The target is the anti-sigma factor antagonist from Streptomyces.

Target sequence: MGAMMRHPTYDIRERTVNDNTVIELSGELDLMASTELVACLDAVCEAVPSRLVLDLRRVTFLDCSGLALLCRIRNRLAGGRGQLLLVLDDTRHRRLLRLTGLSDTFDIVTDVATALTRTSPPGRSDTSADGGI

Starting minibinder: MSDDLYEKLKKAFKELLEKYKEIFKSMSREERREVRYEFTEKLAKLIREMLKIGDDEKVIEFFFNEIA

Folding the sequences together gives this model.
């Protein structure tokens, strides 16, 4: 009996690791999912002391509604309470960020371990153009 | 000013978004799988064009408010 009530197209899990809140999103982060997740993620932003990690590696589809939700979360955290890190390694989702012009809006890493050890970027990344070598 | 171009981009975004929302009403989840990427890509490019000529913070707010 599928009375488990979870949404058939997405799932969200929360855990705390060393004062970092890690949210794992999975499935389709589209218009419906984004609308339903807003209140939950707003509450998470209220509770975050320093850093929120959104793990998007199990997201199978991301559209502009999902991106708008990510922008909302970033803006709420930028109000001075915390920092948002995205864990994202899917080339299609990274391409969407490039297509929108929002790649530099987010701090993006490819695994949770890196997100948990990442110091905050300097006030604004100067992009230290020498970074490759 | 560039008000005319920016307003045209906003109108194009809103019109395309309405077509995308119609897909959720008129197509099954399986049927949507093929076309949703094309719509998402086109919507994304409109946001990028708006970011080129508008204030970043205002464009991001428009983007969020229209979708959310």
């Amino acid at each position: 009996m599928g009375a488990m009530m979870r949404h058939p197209t997405y799932d969200i899990r929360e855990r705390t690791v060393n004062d970092n809140t890690v949210i794992e999103l999975s499935g389709e982060l589209d218009l419906m999912a984004s609308t339903e997740l807003v209140a939950c993620l707003d509450a998470v932003c209220e509770a975050v002391p320093s850093r929120l990690v959104l793990d998007l590696r199990r997201v199978t589809f991301l559209d502009c509604s999902g991106l708008a939700l990510l922008c909302r979360i970033r803006n709420r955290l930028a109000g001075g309470r915390g920092q948002l890190l995205l864990v994202l390694d899917d080339t299609r989702h990274r391409r969407l960020l490039r297509l929108t012009g929002l790649s530099d809006t987010f701090d993006i890493v490819t695994d949770v371990a890196t997100a948990l050890t990442r110091t905050s970027p300097p006030g604004r990344s100067d992009t230290s153009a020498d970074g490759g070598i | 000013m560039s008000d005319d171009l920016y307003e045209k981009l906003k109108k194009a975004f809103k019109e395309l978004l309405e077509k995308y929302k119609e897909i959720f009403k008129s197509m099954s989840r399986e049927e949507r799988r093929e076309v949703r990427y094309e719509f998402t890509e086109k919507l994304a490019k409109l946001i990028r064009e708006m970011l080129k000529i508008g204030d970043d913070e205002k464009v991001i707010e428009f983007f969020f408010n229209e979708i959310a």

All structures and binding effects described here come from computation and were not measured.

Design 1 makes the swap R48L in the binder's second helix, and predicted affinity falls sharply. The arginine donates a hydrogen bond to the backbone of target R98 and lies against target L99 and T100. With leucine, the binder cannot be placed reliably. The position probably needs a side chain able to bond to that backbone, which leucine cannot do.

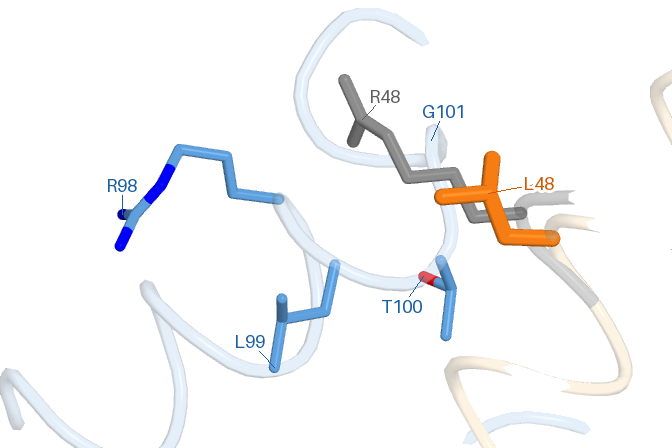
R48L beside target R98, L99, T100 and G101, with the old side chain in gray, the new one in orange and target residues in blue. The close-ups each come from a single predicted structure, whose polar contacts are dashed; the discussion ignores those that don't recur across predictions.

In design 2, E41R in helix 2 is predicted to be very harmful. The glutamate pairs with target R95 and touches target L99, whereas the variant has no dependable binding mode. Placing a positive charge beside R95 probably creates repulsion.

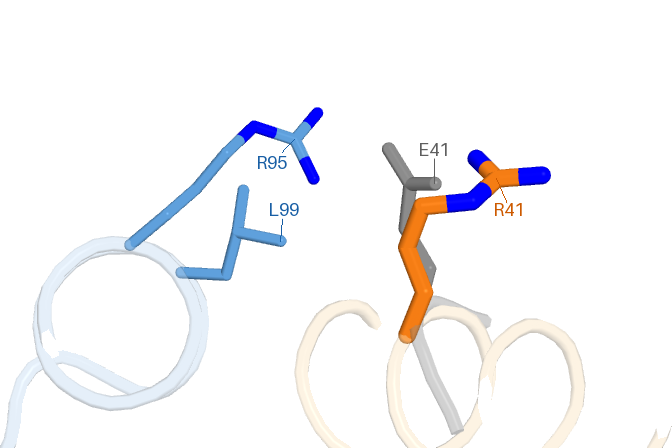
E41R near target R95 and L99, with the variant laid onto the earlier design's pose.

Design 3 combines Y20H in helix 1 with Y37R in helix 2, and the modelled interaction gets weaker. The two tyrosines contribute a hydrogen bond to target D63 and contact with target F61, respectively, and neither replacement holds on to the target. Binder F24 also leaves target D30 and L31. Although binder R33 reaches F61, it apparently cannot compensate, and either swap could be responsible.

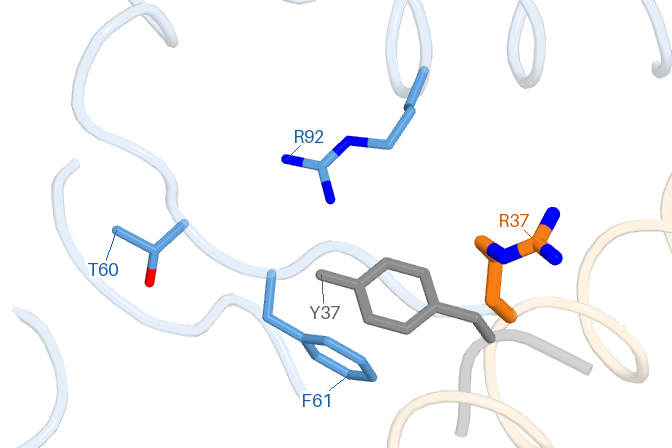
Y37R with target T60, F61 and R92.

With R29Y and I47Q, both in helix 2, design 4 suffers a large drop in predicted affinity. The arginine forms a salt bridge with target E28 and touches target T9, while the isoleucine only grazes target T100. No reliable complex emerges, which could reflect the lost charge pair, a polar group at a hydrophobic position, or both.

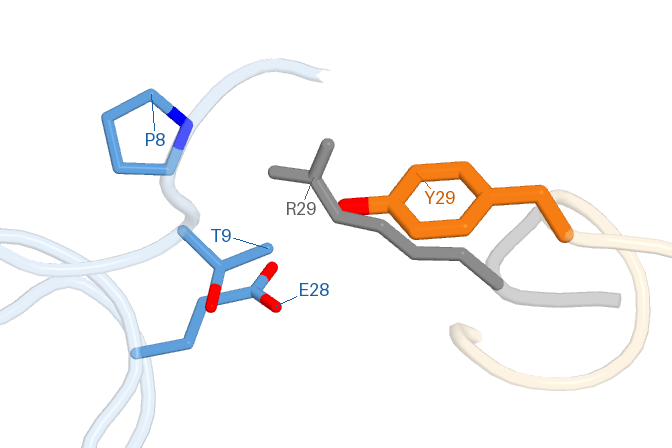
R29Y with target P8, T9 and E28.

Design 5 tests I47A alone, and the modelled interaction becomes much weaker. Again the binder's placement is uncertain. The isoleucine's marginal contact with target T100 does not explain so large an effect. Its bulk may instead support the binder's own helical packing, which would also fit the result with glutamine.

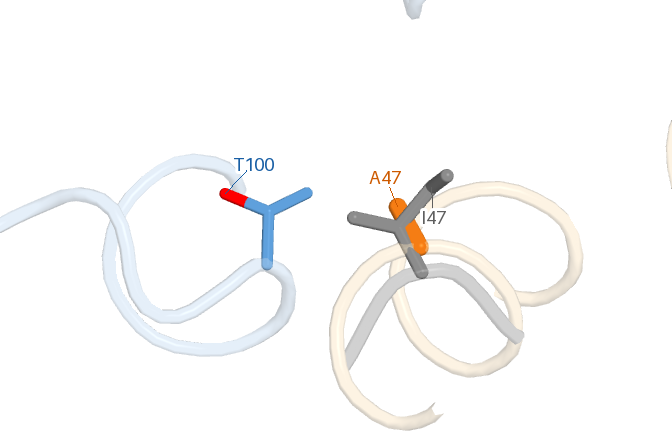
I47A beside target T100.

Y37D in helix 2 and I67L in helix 3, combined in design 6, are predicted to be strongly harmful. Aspartate scarcely reaches target F61, against which the tyrosine rests. Leucine retains target C64 and S65 but loses A68, and binder F24 again leaves target D30 and L31. Both designs that replace Y37 fare badly, suggesting that F61 prefers an aromatic neighbor there, though neither isolates the swap.

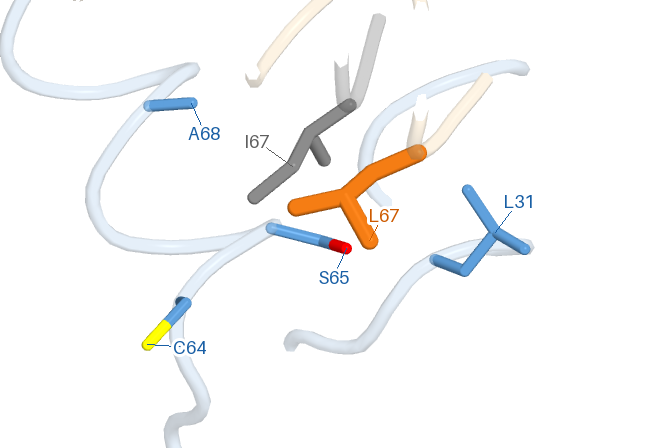
I67L with target L31, C64, S65 and A68.

Design 7 introduces F64A in helix 3, and predicted affinity rises. The phenylalanine lies against target A68 and R72, while the alanine touches target C71 and R72. A smaller side chain may let the binder settle more comfortably against this target helix, even though two contacts elsewhere lapse, binder Y20 against target D63 and binder R29 against target T9. This becomes the working design.

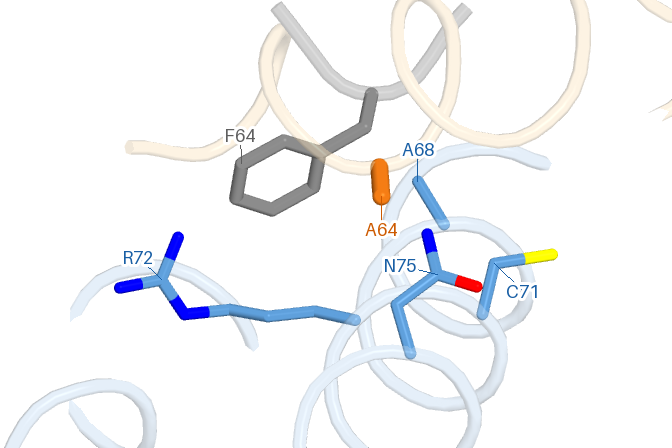
F64A with target A68, C71, R72 and N75.

Design 8 adds R36S in helix 2 and I60V in helix 3, and predicted affinity falls steeply. Serine still touches target F61 but gives up the arginine's salt bridge to target E28. Valine keeps target C71 but no longer reaches L102. Shortening both side chains plausibly loosens two separate patches, and a new hydrogen bond from binder T40 to the backbone of target C64 does not rescue the design.

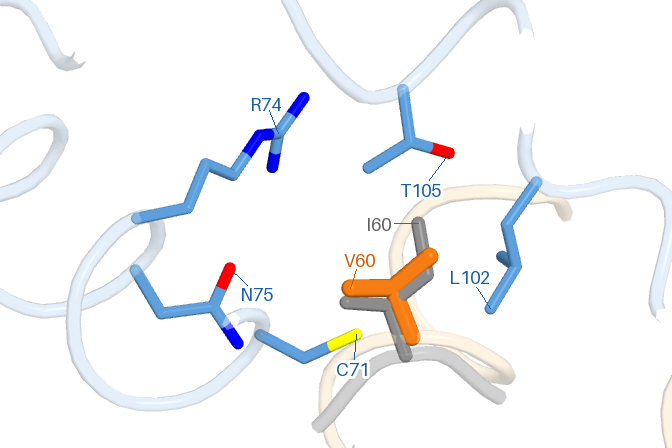
I60V with target C71, R74, N75, L102 and T105.

The swaps in design 9, A44S in helix 2 and E57D in helix 3, are predicted to be harmful. Each keeps its partners: serine touches target L99 and T100, and aspartate pairs with target R74. However, binder T40 loses target L96, and a backbone hydrogen bond between binder R48 and target T100 disappears. A hydroxyl in a largely hydrophobic patch may shift helix 2, though the shorter acid could also contribute.

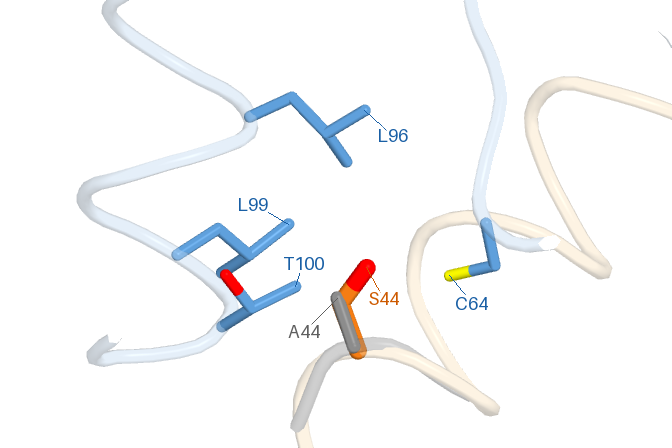
A44S with target C64, L96, L99 and T100.

For design 10, R32Q and E41Y in helix 2 leave predicted affinity about where it was. Position 32 has no lasting target contact in either form. Tyrosine stays against target L99 without the salt bridge to R95, while binder R33 gains one with target E28. The R95 pairing thus looks dispensable, consistent with repulsion explaining E41R. Neither swap is kept.

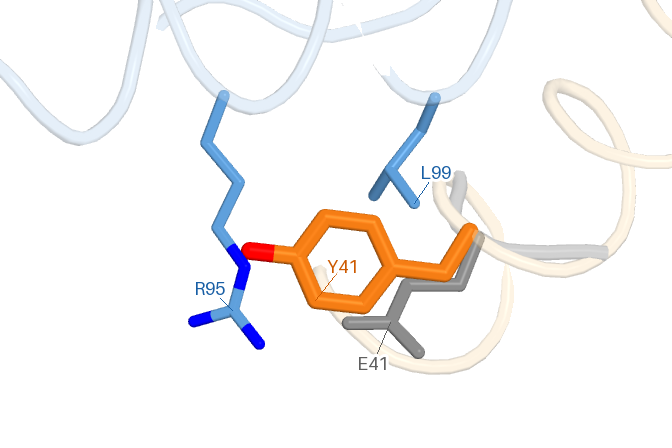
E41Y with target R95 and L99.

In design 11, R36Q in helix 2 accompanies D56K in helix 3, and the modelled interaction gets stronger. Glutamine keeps target F61 and trades the E28 salt bridge for a hydrogen bond to target D30, while binder R33 engages both E28 and F61. Lysine brushes target D104 and T105, where the aspartate had no stable contact. The gain may come from the rearranged polar contacts, a more suitable charge near D104, or both. The two swaps join F64A in the working design.

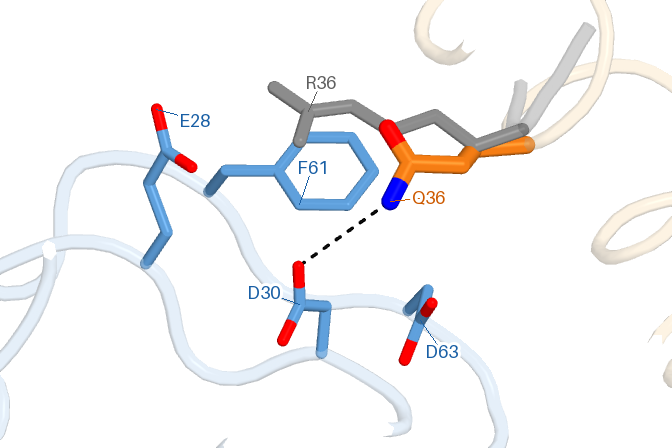
R36Q with target E28, D30, F61 and D63.

E61D in helix 3, tested in design 12, is predicted to be harmless. Both acids only skim target N75, so side-chain length seems to matter little here. The working design keeps glutamate.

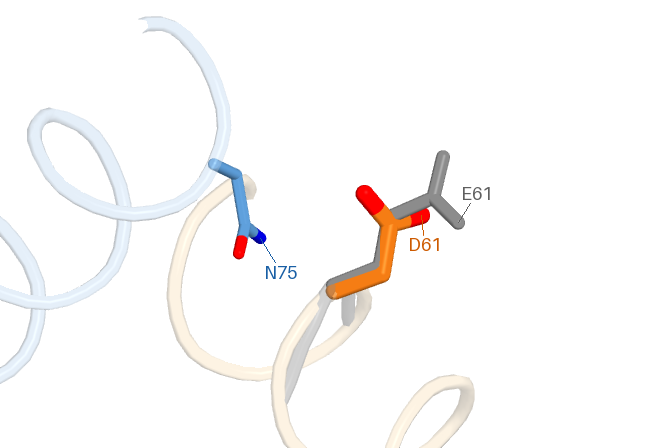
E61D beside target N75.

Design 13 places E61H at the same position, with essentially no change in predicted affinity. Histidine makes fuller contact with target N75, and binder I60 reaches target R74. These added contacts apparently contribute little, and the swap is not retained.

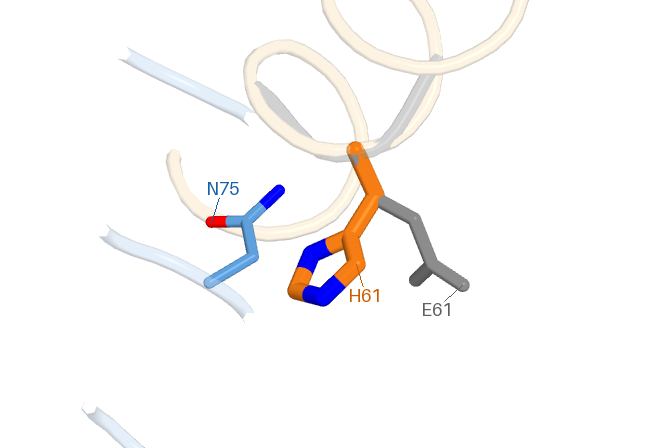
E61H beside target N75.

Design 14 pairs A44F in helix 2 with F63V in helix 3, and the modelled interaction gets far weaker. The new phenylalanine leaves target L99 and extends toward D63, C64, L67 and L96. Valine retains target A68 and C71 but loses C64, L67 and L102, and binder Q36 no longer bonds to target D30. A ring supplied from helix 2 seems a poor substitute for the one removed from helix 3.

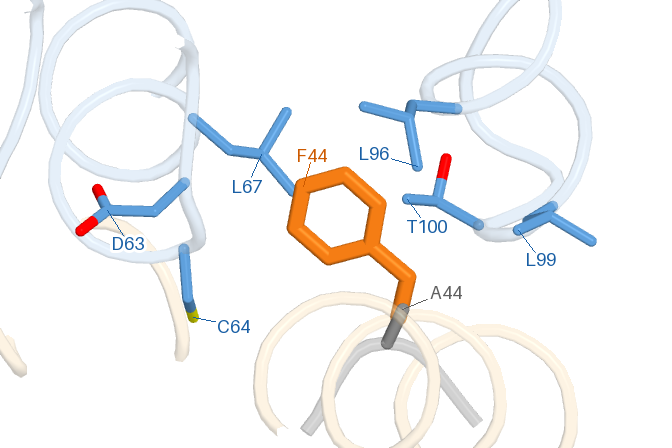
A44F with target D63, C64, L67, L96, L99 and T100.

When design 15 makes A44L alone, predicted affinity falls. Leucine reaches target C64, L67 and L96 and keeps T100, but loses L99. Meanwhile, binder L51 leaves target G101 and L102, and binder F63 leaves target C64. The extra bulk probably displaces neighboring contacts, and the serine and phenylalanine designs also fit a preference for alanine.

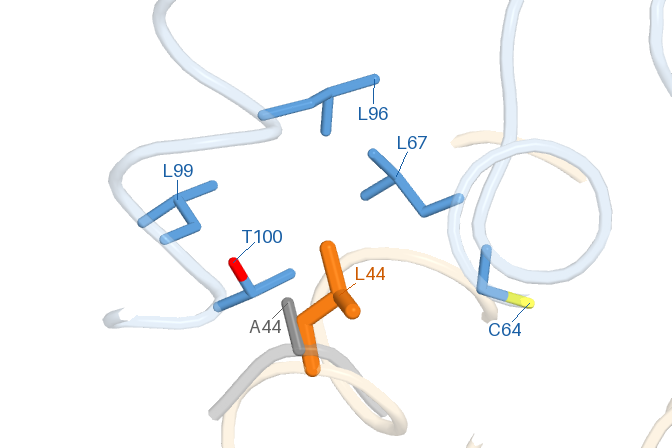
A44L with target C64, L67, L96, L99 and T100.

Design 16 carries F63Y and I67Q in helix 3, a combination predicted to be harmless. Tyrosine preserves the ring's contacts with target L67, A68, C71 and L102 and forms a hydrogen bond to the backbone of C64. Glutamine bonds to target S65 and still touches A68. The new bonds may merely offset the cost of burying polar groups, and the working design is unchanged.

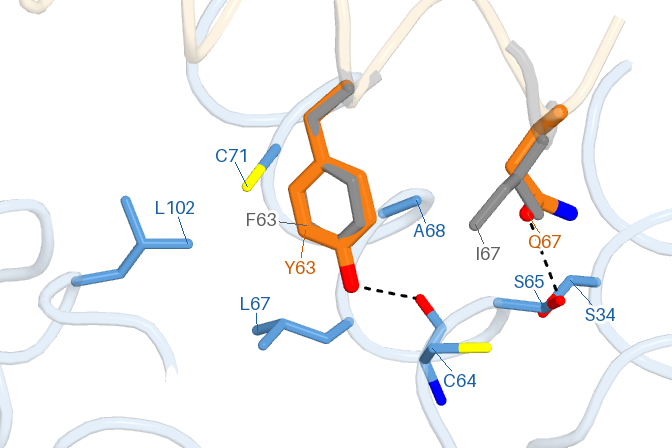
F63Y and I67Q with target S34, C64, S65, L67, A68, C71 and L102.

With Q36M in helix 2, design 17 has about the same predicted affinity as the working design. Methionine retains target F61 but loses the hydrogen bond to D30, while binder Y20 gains contacts with target D63, C64 and S65. The D30 bond therefore appears replaceable, although glutamine stays.

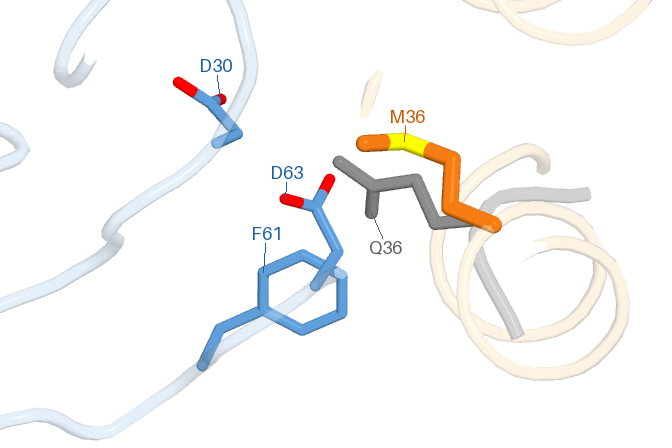
Q36M with target D30, F61 and D63.

Design 18 makes R48N in helix 2, and the modelled interaction holds steady. Asparagine bonds to the backbone of target L99 instead of R98 and still touches T100. Set beside R48L, tested in the starting design, this suggests that backbone hydrogen bonding matters more here than charge or length. The swap is not carried forward.

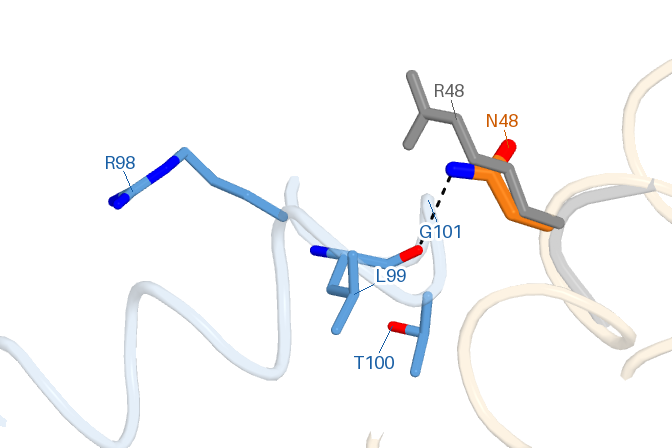
R48N with target R98, L99, T100 and G101.

In design 19, E41Q in helix 2 is predicted to be neutral. The glutamate only grazes target R95 in the working design, and glutamine makes a similarly faint contact with target L99. Removing the negative charge seems to cost little, as with tyrosine, and this swap is also left out.

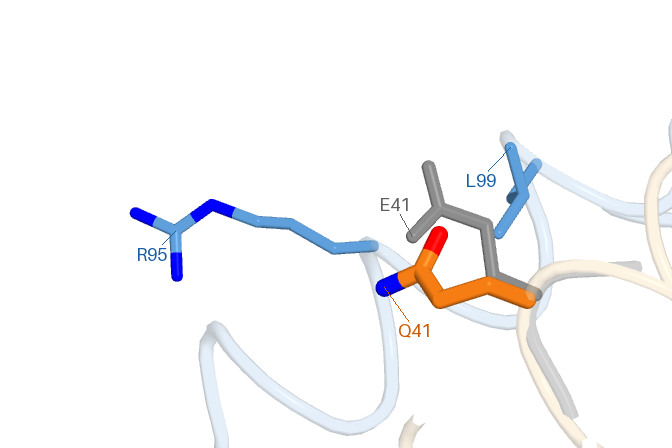
E41Q near target R95 and L99.

The best design overall is design 11, which carries R36Q, D56K and F64A. Its interface is confidently modelled, and its predicted binding is far stronger than that of the starting design.

Final sequence: MSDDLYEKLKKAFKELLEKYKEIFKSMSREERREVQYEFTEKLAKLIREMLKIGDKEKVIEFFANEIA

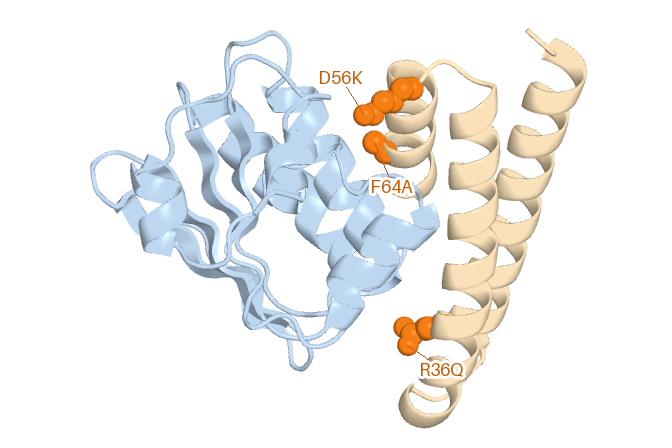
The final complex, with the target in pale blue, the binder in pale orange and side chains that differ from the start as orange spheres.

For this target, the predictions favor hydrophobic coverage of C64, L67, A68, C71 and L102, supplied by an aromatic ring at binder position 63 with I60, I67 and L51 around it. Small side chains suit binder position 44, against target L99 and T100, and position 64, against target C71 and R72. Binder position 47 appears to need hydrophobic bulk, and position 48 a donor to the target backbone at R98 or L99.

Along the rest of the interface, the favored designs keep binder Y20, F24 and Y37 against target L31, D63 and F61, with binder R29 and R33 pairing with target E28. Glutamine or methionine serves at binder position 36, lysine at 56 may complement target D104, and position 61 is tolerant. The predictions disfavor arginine at binder position 41, added bulk at 44, and loss of the isoleucine at 47 or the hydrogen bond at 48. Replacing Y37 with a charged residue or shrinking binder positions 60 and 63 also looks risky, although those swaps appear only in combination with others.